User: The target is small ribosomal subunit protein eS17 from Thermoplasmata: MGNVRPTYIKRMAIKLVEQLPEQFSDDFNANKRAIEEYTNIDSKIMRNRIAGYISKILEDKKGKNETPEEN

The starting antibody Fv, numbered sequentially along each chain, is: VH: EVQLQESGAELVRPGTSVKMSCKAAGYTFTRYGMGWVKQRPGHGLEWIGDILTKIGRINYNEKFKGKATLTADTSSSTAYMQLSSLTSEDSALYYCARSLDFFIPVFDYWGQGTLVTVSA VL: DIVMTQSPASLSASVGETVTITCRASENIDDMLTWYQQKQGKSPQLLVYNADNLFEGVPSRFSGSGSGTQFSLKINSLQPEDFGSYYCQHEDLYSLTFGTGTKLEIK

Backbone model:
């Protein structure tokens, strides 16, 4: 299991959000636990990277649905 | 070690249904997805769909929606596929295969195949 | 849908030769390409995933390469047990497509 490929991280994150939308949010620590529960990924580094990408996807999704506030 | 044992050959009439099984052994059933693949002479390999065994969520090849129904029983570590409204086009060898990744199907272990023959 | 085209459709070779089988994707699939071997009368077996990662237990005479739209499976020093059919596979979020297949026969 050499270096983790960024395309794998992105694809896994997108797939998890689509297949298990109720299990994921913008909460990084909750996402880490969900990945551990619902996948066979044993690498902590890989789980953390996927959880980070999921959090980013769902934060960006929240931003799209909200009216930007002026400073 | 990892073993996928499929149910036996089926000889069935057009218009009926058939349900085949794939019994898994040697690993934690709910940590891996299960895919199903059709093989006919001259048509190579066709992906039918896969099931996330822990939660029962299914991804179907659009061509097989309405034809195939995938289920899994976690208490018996067994995946099932039912084919409905059978025609001669459904005569084939059907494999179950374990996904290397739970969500990204790269198939590391395959069953021996279930031969289905649809004959008037 | 992505079409996966393999060439050649069939190939004859002798034990000890080196052969290369190719798989072409109809659009860019990055490195998301898998190779399977199916010996006559047997189930498929995983050889290579992610274009160039050799699956555990697969002999080192097998190697995969490529990215984008062009991929190759190379078999160095062909052995009697290597004869059979070879399939590439691509997966995306909503579909999974096998290549058309290459039959490798003993000369």
């Amino acid at each position: 299991m050499g270096n983790v490929r960024p395309t794998y991280i992105k694809r896994m994150a997108i797939k998890l959000v689509e297949q298990l939308p109720e299990q994921f949010s913008d909460d990084f620590n909750a996402n880490k636990r969900a990945i551990e529960e619902y996948t066979n990924i044993d690498s902590k580094i890989m789980r953390n990277r996927i959880a980070g990408y999921i959090s980013k996807i769902l934060e960006d999704k929240k931003g799209k649905n909200e009216t930007p506030e002026e400073n | 070690e990892v073993q996928l044992q499929e149910s036996g050959a089926e000889l069935v009439r057009p218009g009926t249904s058939v349900k085949m099984s794939c019994k898994a052994a040697g690993y934690t059933f709910t940590r891996y997805g299960m895919g199903w693949v059709k093989q006919r002479p001259g048509h190579g390999l066709e992906w039918i769909g896969d099931i996330l065994t822990k939660i029962g969520r299914i991804n179907y090849n659009e061509k097989f929606k309405g034809k195939a129904t995938l289920t899994a029983d976690t208490s018996s570590s067994t995946a099932y596929m039912q084919l409905s409204s059978l025609t001669s086009e459904d005569s084939a060898l059907y494999y179950c295969a374990r996904s290397l990744d739970f969500f990204i199907p790269v198939f590391d272990y395959w069953g021996q195949g279930t031969l289905v023959t649809v004959s008037a | 849908d992505i079409v996966m085209t393999q060439s050649p459709a069939s190939l004859s070779a002798s034990v000890g030769e080196t052969v290369t089988i190719t798989c072409r994707a109809s659009e860019n699939i990055d490195d998301m390409l898998t190779w399977y071997q199916q010996k006559q009368g047997k189930s498929p077996q995983l050889l290579v995933y992610n274009a160039d990662n050799l699956f555990e237990g697969v002999p080192s005479r097998f190697s995969g390469s490529g990215s984008g739209t062009q991929f190759s499976l190379k078999i160095n020093s062909l052995q009697p047990e290597d004869f059979g059919s070879y399939y590439c596979q691509h997966e995306d979020l909503y579909s999974l497509t096998f290549g058309t297949g290459t039959k490798l026969e003993i000369k």

Model: Every structure and binding outcome here comes from computation, not experiment.

User: What does L:Asn53 to Asp do?

Model: This design is predicted to bind better than the start and becomes the incumbent. Asparagine only grazes the target's Arg5, whereas the negatively charged aspartate forms a salt bridge with it, which likely explains the gain.

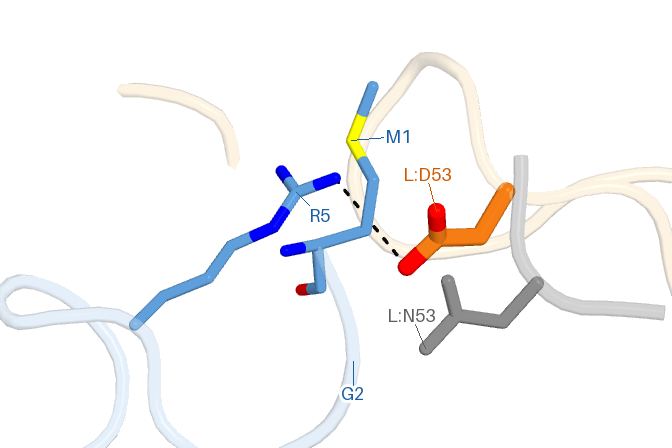
L:Asn53 to Asp near target Arg5, with the old side chain gray, the new one orange and target residues blue. Only one of the repeated predictions is pictured each time, with dashes for its possible hydrogen bonds; some don't hold up in repeat predictions, and the text doesn't count them.

User: What about H:Arg31 to Lys with H:Leu100 to Arg?

Model: The pair is predicted to bind better and is kept. H:Lys31 preserves contacts with target Asn40 and Asp42, while H:Arg100 makes a backbone hydrogen bond to Asn40 that leucine lacked. Either substitution could be responsible.

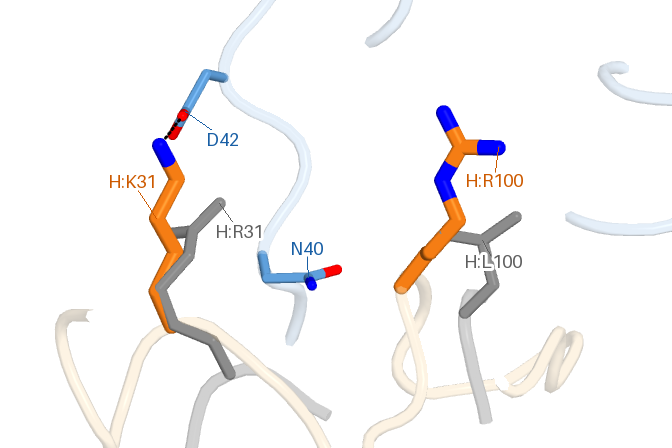
H:Arg31 to Lys and H:Leu100 to Arg beside target Asn40 and Asp42.

User: And H:Phe103 to Pro with L:Met32 to Asp?

Model: The incumbent stays, as this design is predicted to bind worse. L:Asp32 adds a salt bridge to target Arg11, but proline loses phenylalanine's contacts with target Leu20 and Thr39 and its backbone hydrogen bond to Lys15. Those losses may outweigh the bridge.

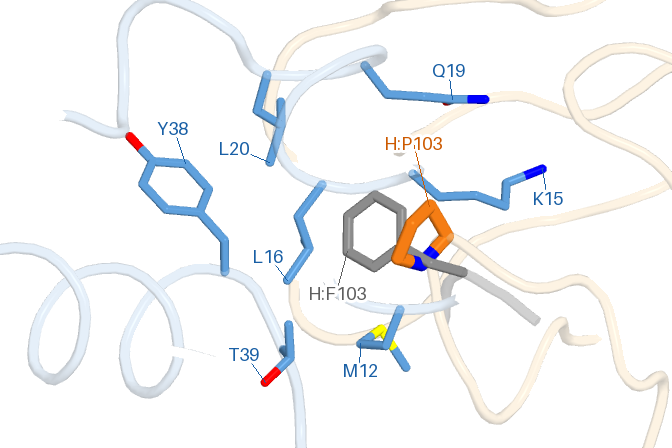
H:Phe103 to Pro among target Met12, Lys15, Leu20 and Thr39.

User: Does L:Glu91 to Asp matter?

Model: Predicted binding is about the same, so glutamate stays. Either acid reaches target Lys15 for a salt bridge.

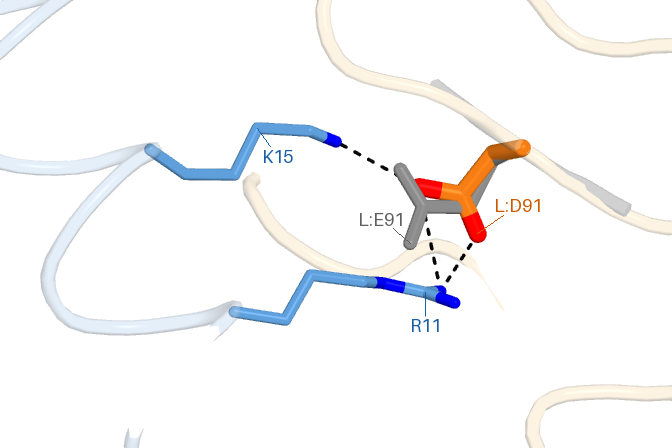
L:Glu91 to Asp near target Arg11 and Lys15.

User: How about H:Arg57 to Leu, H:Arg100 to Lys, L:Asp53 to Phe and L:Tyr94 to Met?

Model: That combination is predicted to bind worse and is dropped. The replaced residues' hydrogen bonds to target Gln19, Asn40 and Glu18 disappear, and L:Phe53 lies against target Arg5 without a salt bridge. Lost polar pairing is a plausible cause, though no substitution can be singled out.

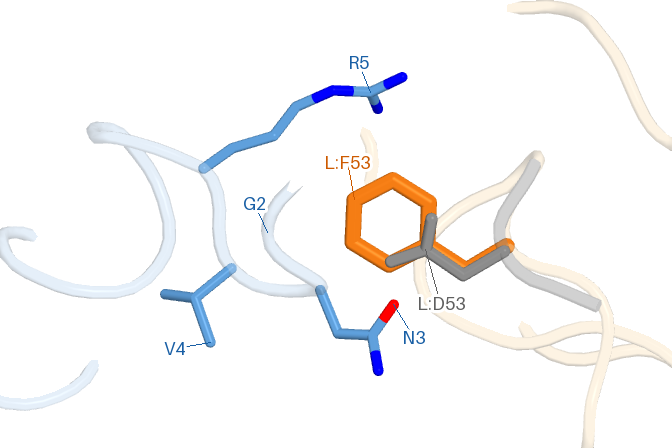
L:Asp53 to Phe beside target Asn3, Val4 and Arg5.

User: What if H:Phe103 to Pro and L:Met32 to Asp come with H:Pro105 to Gly and L:Leu93 to Val?

Model: Now the design is predicted to bind better, and all four carry forward. The pose shifts, with H:Pro103 against target Lys15 and Gln19, and L:Asp32 bridging to Arg11. L:Val93 leaves target Ile14 but still meets Lys15 and Glu18. Neither residue at H:105 makes lasting contact. The added substitutions may give the loops room to accommodate the previously unfavorable pair.

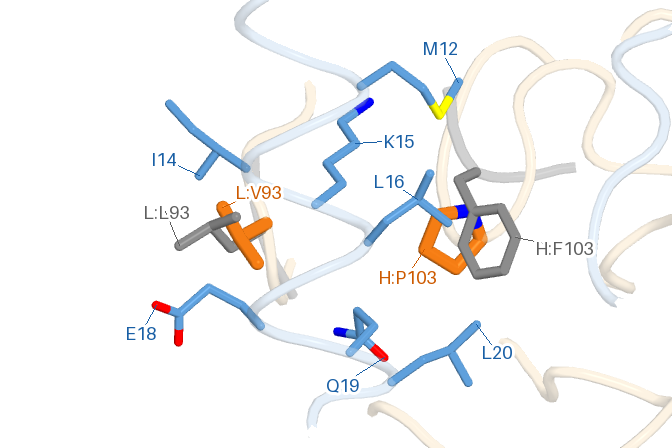
H:Phe103 to Pro and L:Leu93 to Val around target Lys15, Glu18 and Gln19.

User: What comes of H:Lys31 to Met with H:Leu52 to Ile?

Model: It is predicted to bind about as well as the incumbent, which stays. Methionine gives up hydrogen bonds to the target backbone at Glu36 and Thr39 but touches Tyr38, while isoleucine meets target Gln19. The trades may cancel.

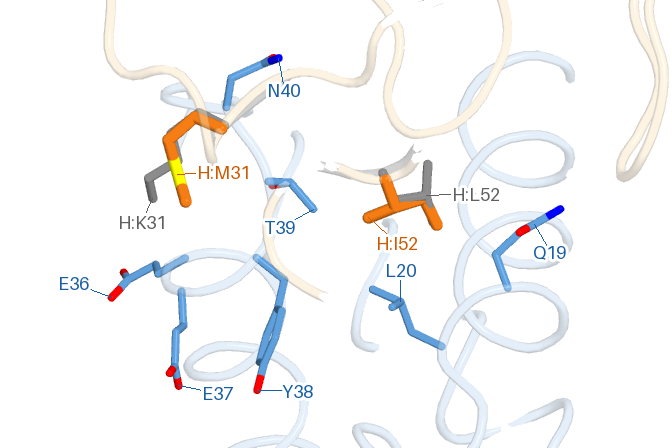
H:Lys31 to Met and H:Leu52 to Ile near target Gln19, Glu36, Tyr38 and Thr39.

User: And H:Ile55 to Leu with H:Asp101 to Lys?

Model: This one is predicted to bind far worse and is discarded. The charge reversal at H:101 removes a hydrogen bond and packing with target Tyr8, and H:55 moves from target Leu20 and Tyr38 to Gln23. Losing hold of both tyrosines may explain the drop.

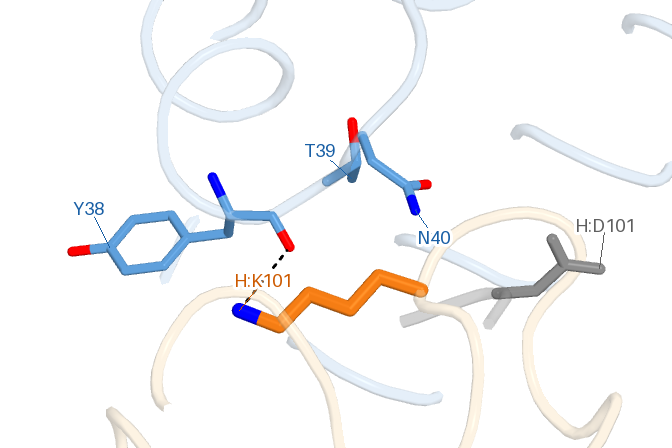
H:Asp101 to Lys near target Tyr38, Thr39 and Asn40, with the old binder overlaid on the new pose.

User: What about H:Lys54 to Asn, H:Ile55 to Leu, L:Asp32 to Trp and L:Tyr94 to Trp?

Model: The set is predicted to bind worse, so none is kept. L:Trp32 cannot form aspartate's salt bridge to target Arg11, L:Trp94 loses the hydrogen bond to Glu18, and H:Asn54 trades packing against Glu37 and Tyr38 for a hydrogen bond. H:Leu55 keeps isoleucine's contacts. Added bulk seems a poor replacement for polar pairing.

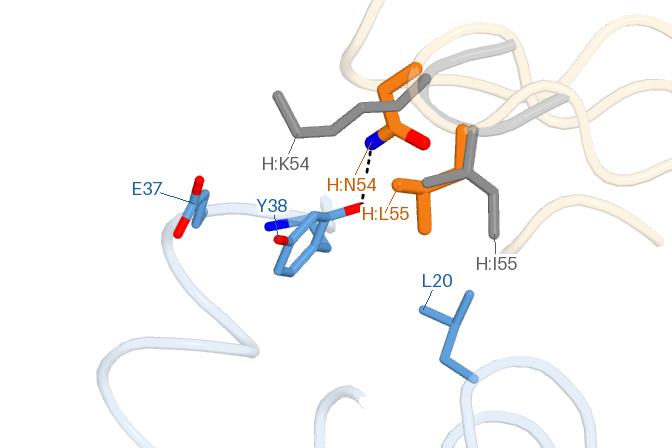
H:Ile55 to Leu and H:Lys54 to Asn beside target Leu20, Glu37 and Tyr38.

User: How does H:Phe102 to Tyr fare?

Model: Predicted binding is essentially unchanged, and phenylalanine remains. The ring keeps target Thr39 and exchanges Leu20 for Tyr38, suggesting that a hydroxyl is tolerated.

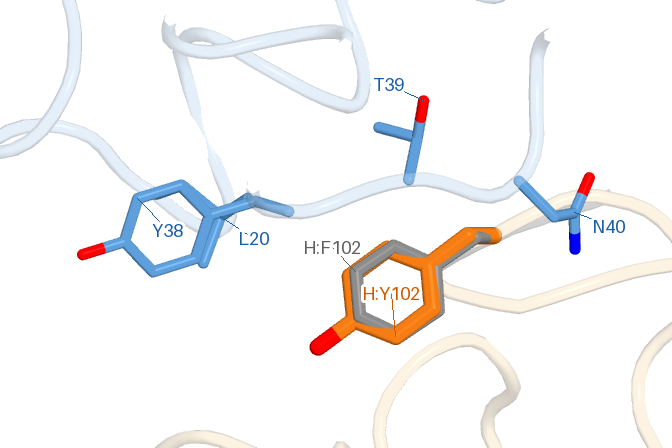
H:Phe102 to Tyr near target Leu20, Tyr38 and Thr39.

User: And H:Thr53 to Pro?

Model: With proline the design is predicted to bind worse, so threonine stays. Neither consistently touches the target, and the contacts offer no clear explanation.

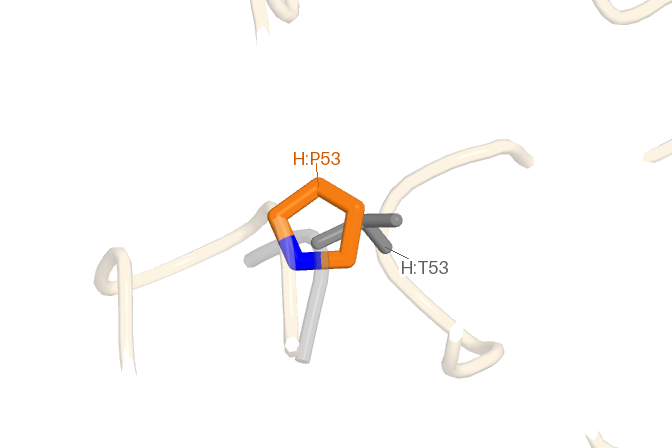
H:Thr53 to Pro, with no target residue close enough to draw.

User: What happens with H:Ile104 to Gln and L:Val93 to Asn?

Model: The result is predicted to bind far worse, and the incumbent holds. Glutamine adds a hydrogen bond to target Gln19, but asparagine loses valine's packing against target Lys15 and Glu18 and its backbone bond to Gln19. A polar amide may suit the carbon stems of those charged side chains poorly, although its effect is not isolated.

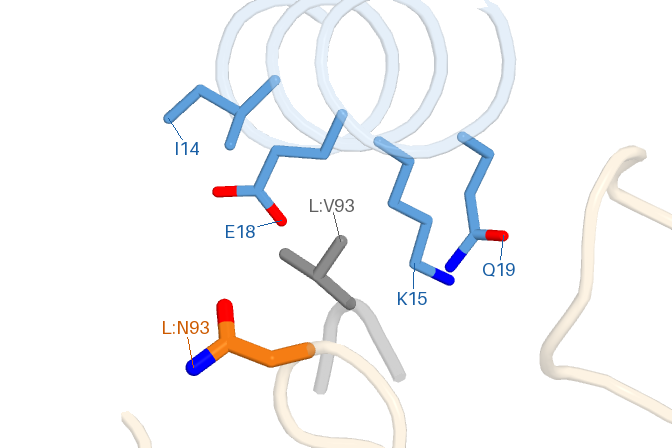
L:Val93 to Asn facing target Lys15, Glu18 and Gln19.

User: What does H:Asn59 to Glu do?

Model: It is predicted to bind worse and is set aside. Asparagine's hydrogen bond to target Gln19 is lost, perhaps because glutamate is longer and cannot donate one.

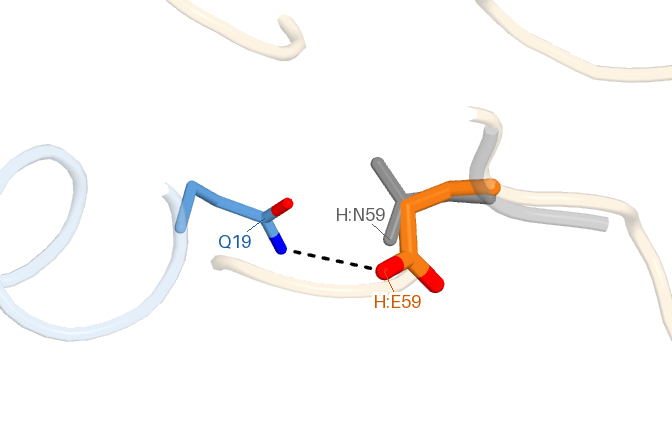
H:Asn59 to Glu beside target Gln19.

User: And returning L:Val93 to Leu?

Model: Valine stays, because the reversal is predicted to bind worse. Both touch the same target residues, but with leucine L:Tyr94 loses packing against target Gln19, and H:Ile55 against Tyr38. The larger side chain may disturb the wider fit.

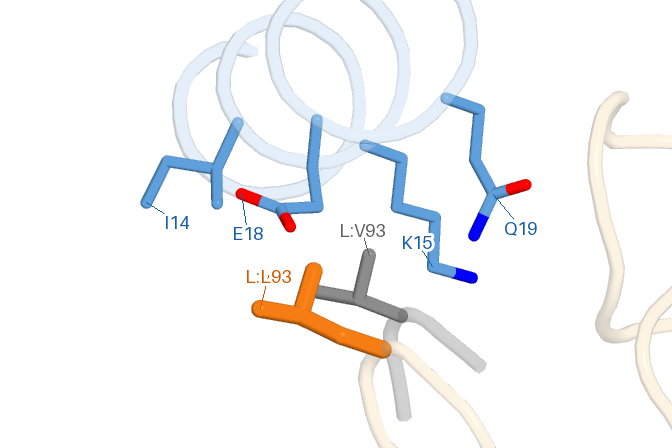
L:Val93 to Leu near target Lys15, Glu18 and Gln19.

User: How about H:Tyr32 to Pro with H:Ser99 to Pro?

Model: Together they give a new incumbent, predicted to bind better. H:Pro32 rests against target Asn40 as tyrosine did, while H:Pro99 loses serine's faint contact there. Elsewhere, H:Lys31 loses Asn40, but H:Lys54 and H:Arg57 gain salt bridges to target Glu37 and Glu22, and H:Leu52 meets Leu20. The prolines may act indirectly by restricting loop shape.

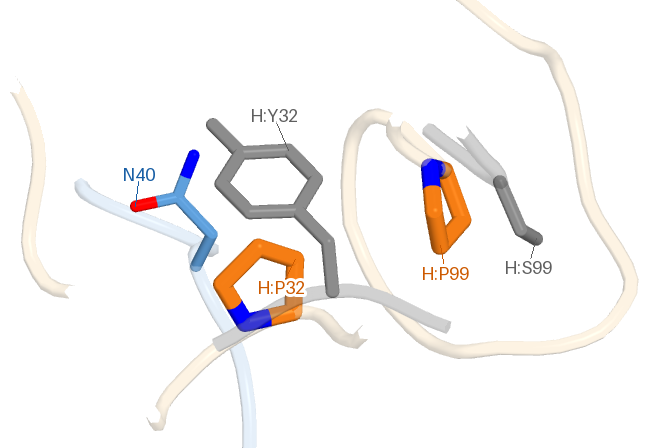
H:Tyr32 to Pro and H:Ser99 to Pro near target Asn40.

User: What about L:Asp31 to Asn with L:Asp32 to Ser?

Model: The design is predicted to bind about equally well, so both aspartates remain. Their salt bridges to target Arg5 and Arg11 vanish, but asparagine hydrogen-bonds to Thr7 and Arg11, and serine still touches Arg11. Neutral polar contacts apparently suffice here.

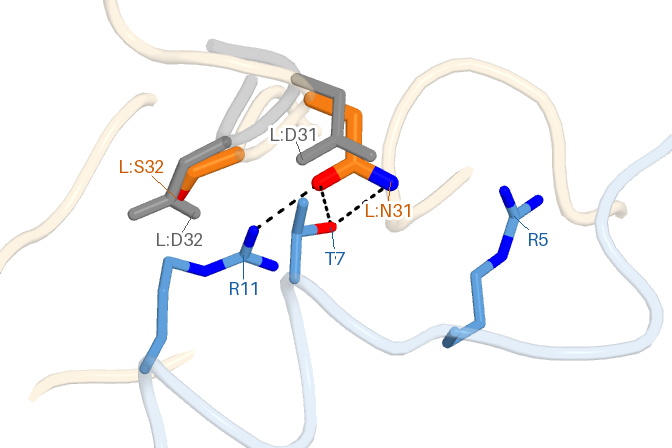
L:Asp31 to Asn and L:Asp32 to Ser beside target Arg5, Thr7 and Arg11.

User: And H:Phe102 to Asp with L:Asp32 to Glu?

Model: This pair is predicted to bind worse and is not kept. In the incumbent, H:Phe102 fills a largely hydrophobic target patch including Met12, Leu16, Leu20 and Tyr38. Aspartate instead meets target Arg5 and Tyr8 in a shifted pose. L:Glu32 preserves the Arg11 bridge, so losing the ring is the likelier cause.

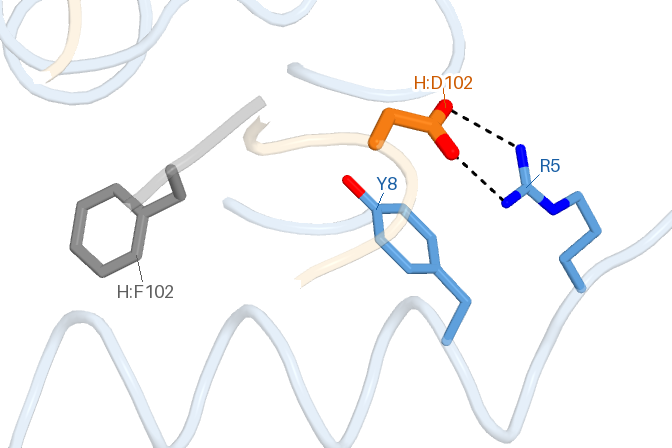
H:Phe102 to Asp near target Arg5 and Tyr8, with the old binder overlaid on the new pose.

User: What do H:Leu52 to Phe and H:Phe102 to Trp give?

Model: They give a design predicted to bind worse, leaving the incumbent in place. H:Phe52 adds contact with target Tyr38, but H:Trp102 retains only Thr39 from the patch. Tryptophan may be too large, or the enlarged side chains may compete for space.

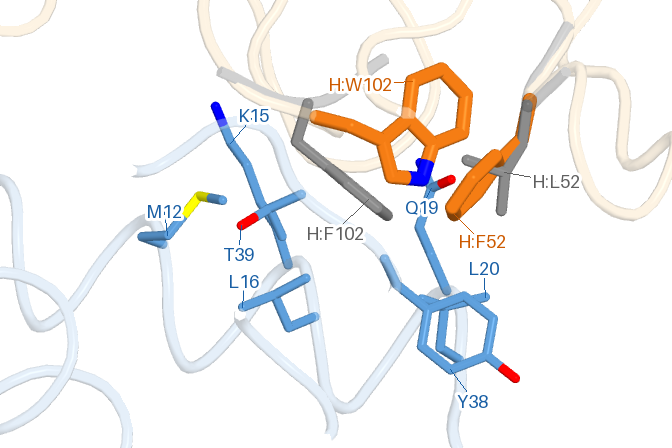
H:Phe102 to Trp and H:Leu52 to Phe among target Met12, Leu16, Leu20, Tyr38 and Thr39.

User: Which design is best overall?

Model: The incumbent, which is predicted to bind far better than the start and has a confidently modelled interface. It carries H:Lys31, H:Pro32, H:Pro99, H:Arg100, H:Pro103, H:Gly105, L:Asp32, L:Asp53 and L:Val93: VH: EVQLQESGAELVRPGTSVKMSCKAAGYTFTKPGMGWVKQRPGHGLEWIGDILTKIGRINYNEKFKGKATLTADTSSSTAYMQLSSLTSEDSALYYCARPRDFPIGVFDYWGQGTLVTVSA VL: DIVMTQSPASLSASVGETVTITCRASENIDDDLTWYQQKQGKSPQLLVYNADDLFEGVPSRFSGSGSGTQFSLKINSLQPEDFGSYYCQHEDVYSLTFGTGTKLEIK

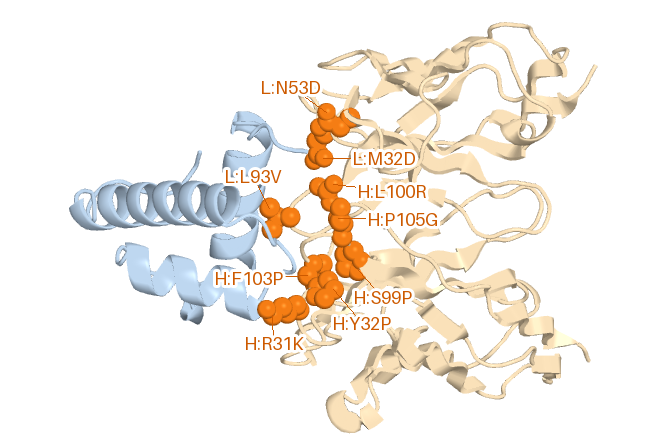
The final complex, with the target pale blue, the binder pale orange and side chains differing from the start as orange spheres.

User: What does this target want from a binder?

Model: The predictions favor phenylalanine at H:102 against the target's hydrophobic patch, with tyrosine tolerated in an earlier incumbent. They favor an acid at L:53 for target Arg5, compact valine at L:93 against Lys15 and Glu18, and asparagine at H:59 for Gln19.

Less directly, grouped substitutions support H:Asp101 for target Tyr8, L:Tyr94 for Glu18, and the proline pair at H:32 and H:99. Near target Arg11, L:31 and L:32 accept small acidic or neutral polar residues.

The predictions discourage leucine at L:93, glutamate at H:59 and proline at H:53. Designs with aspartate or tryptophan at H:102, lysine at H:101 or asparagine at L:93 also fare poorly, though always alongside other changes. Context matters: H:Pro103 with L:Asp32 is favored only once H:Gly105 and L:Val93 accompany them.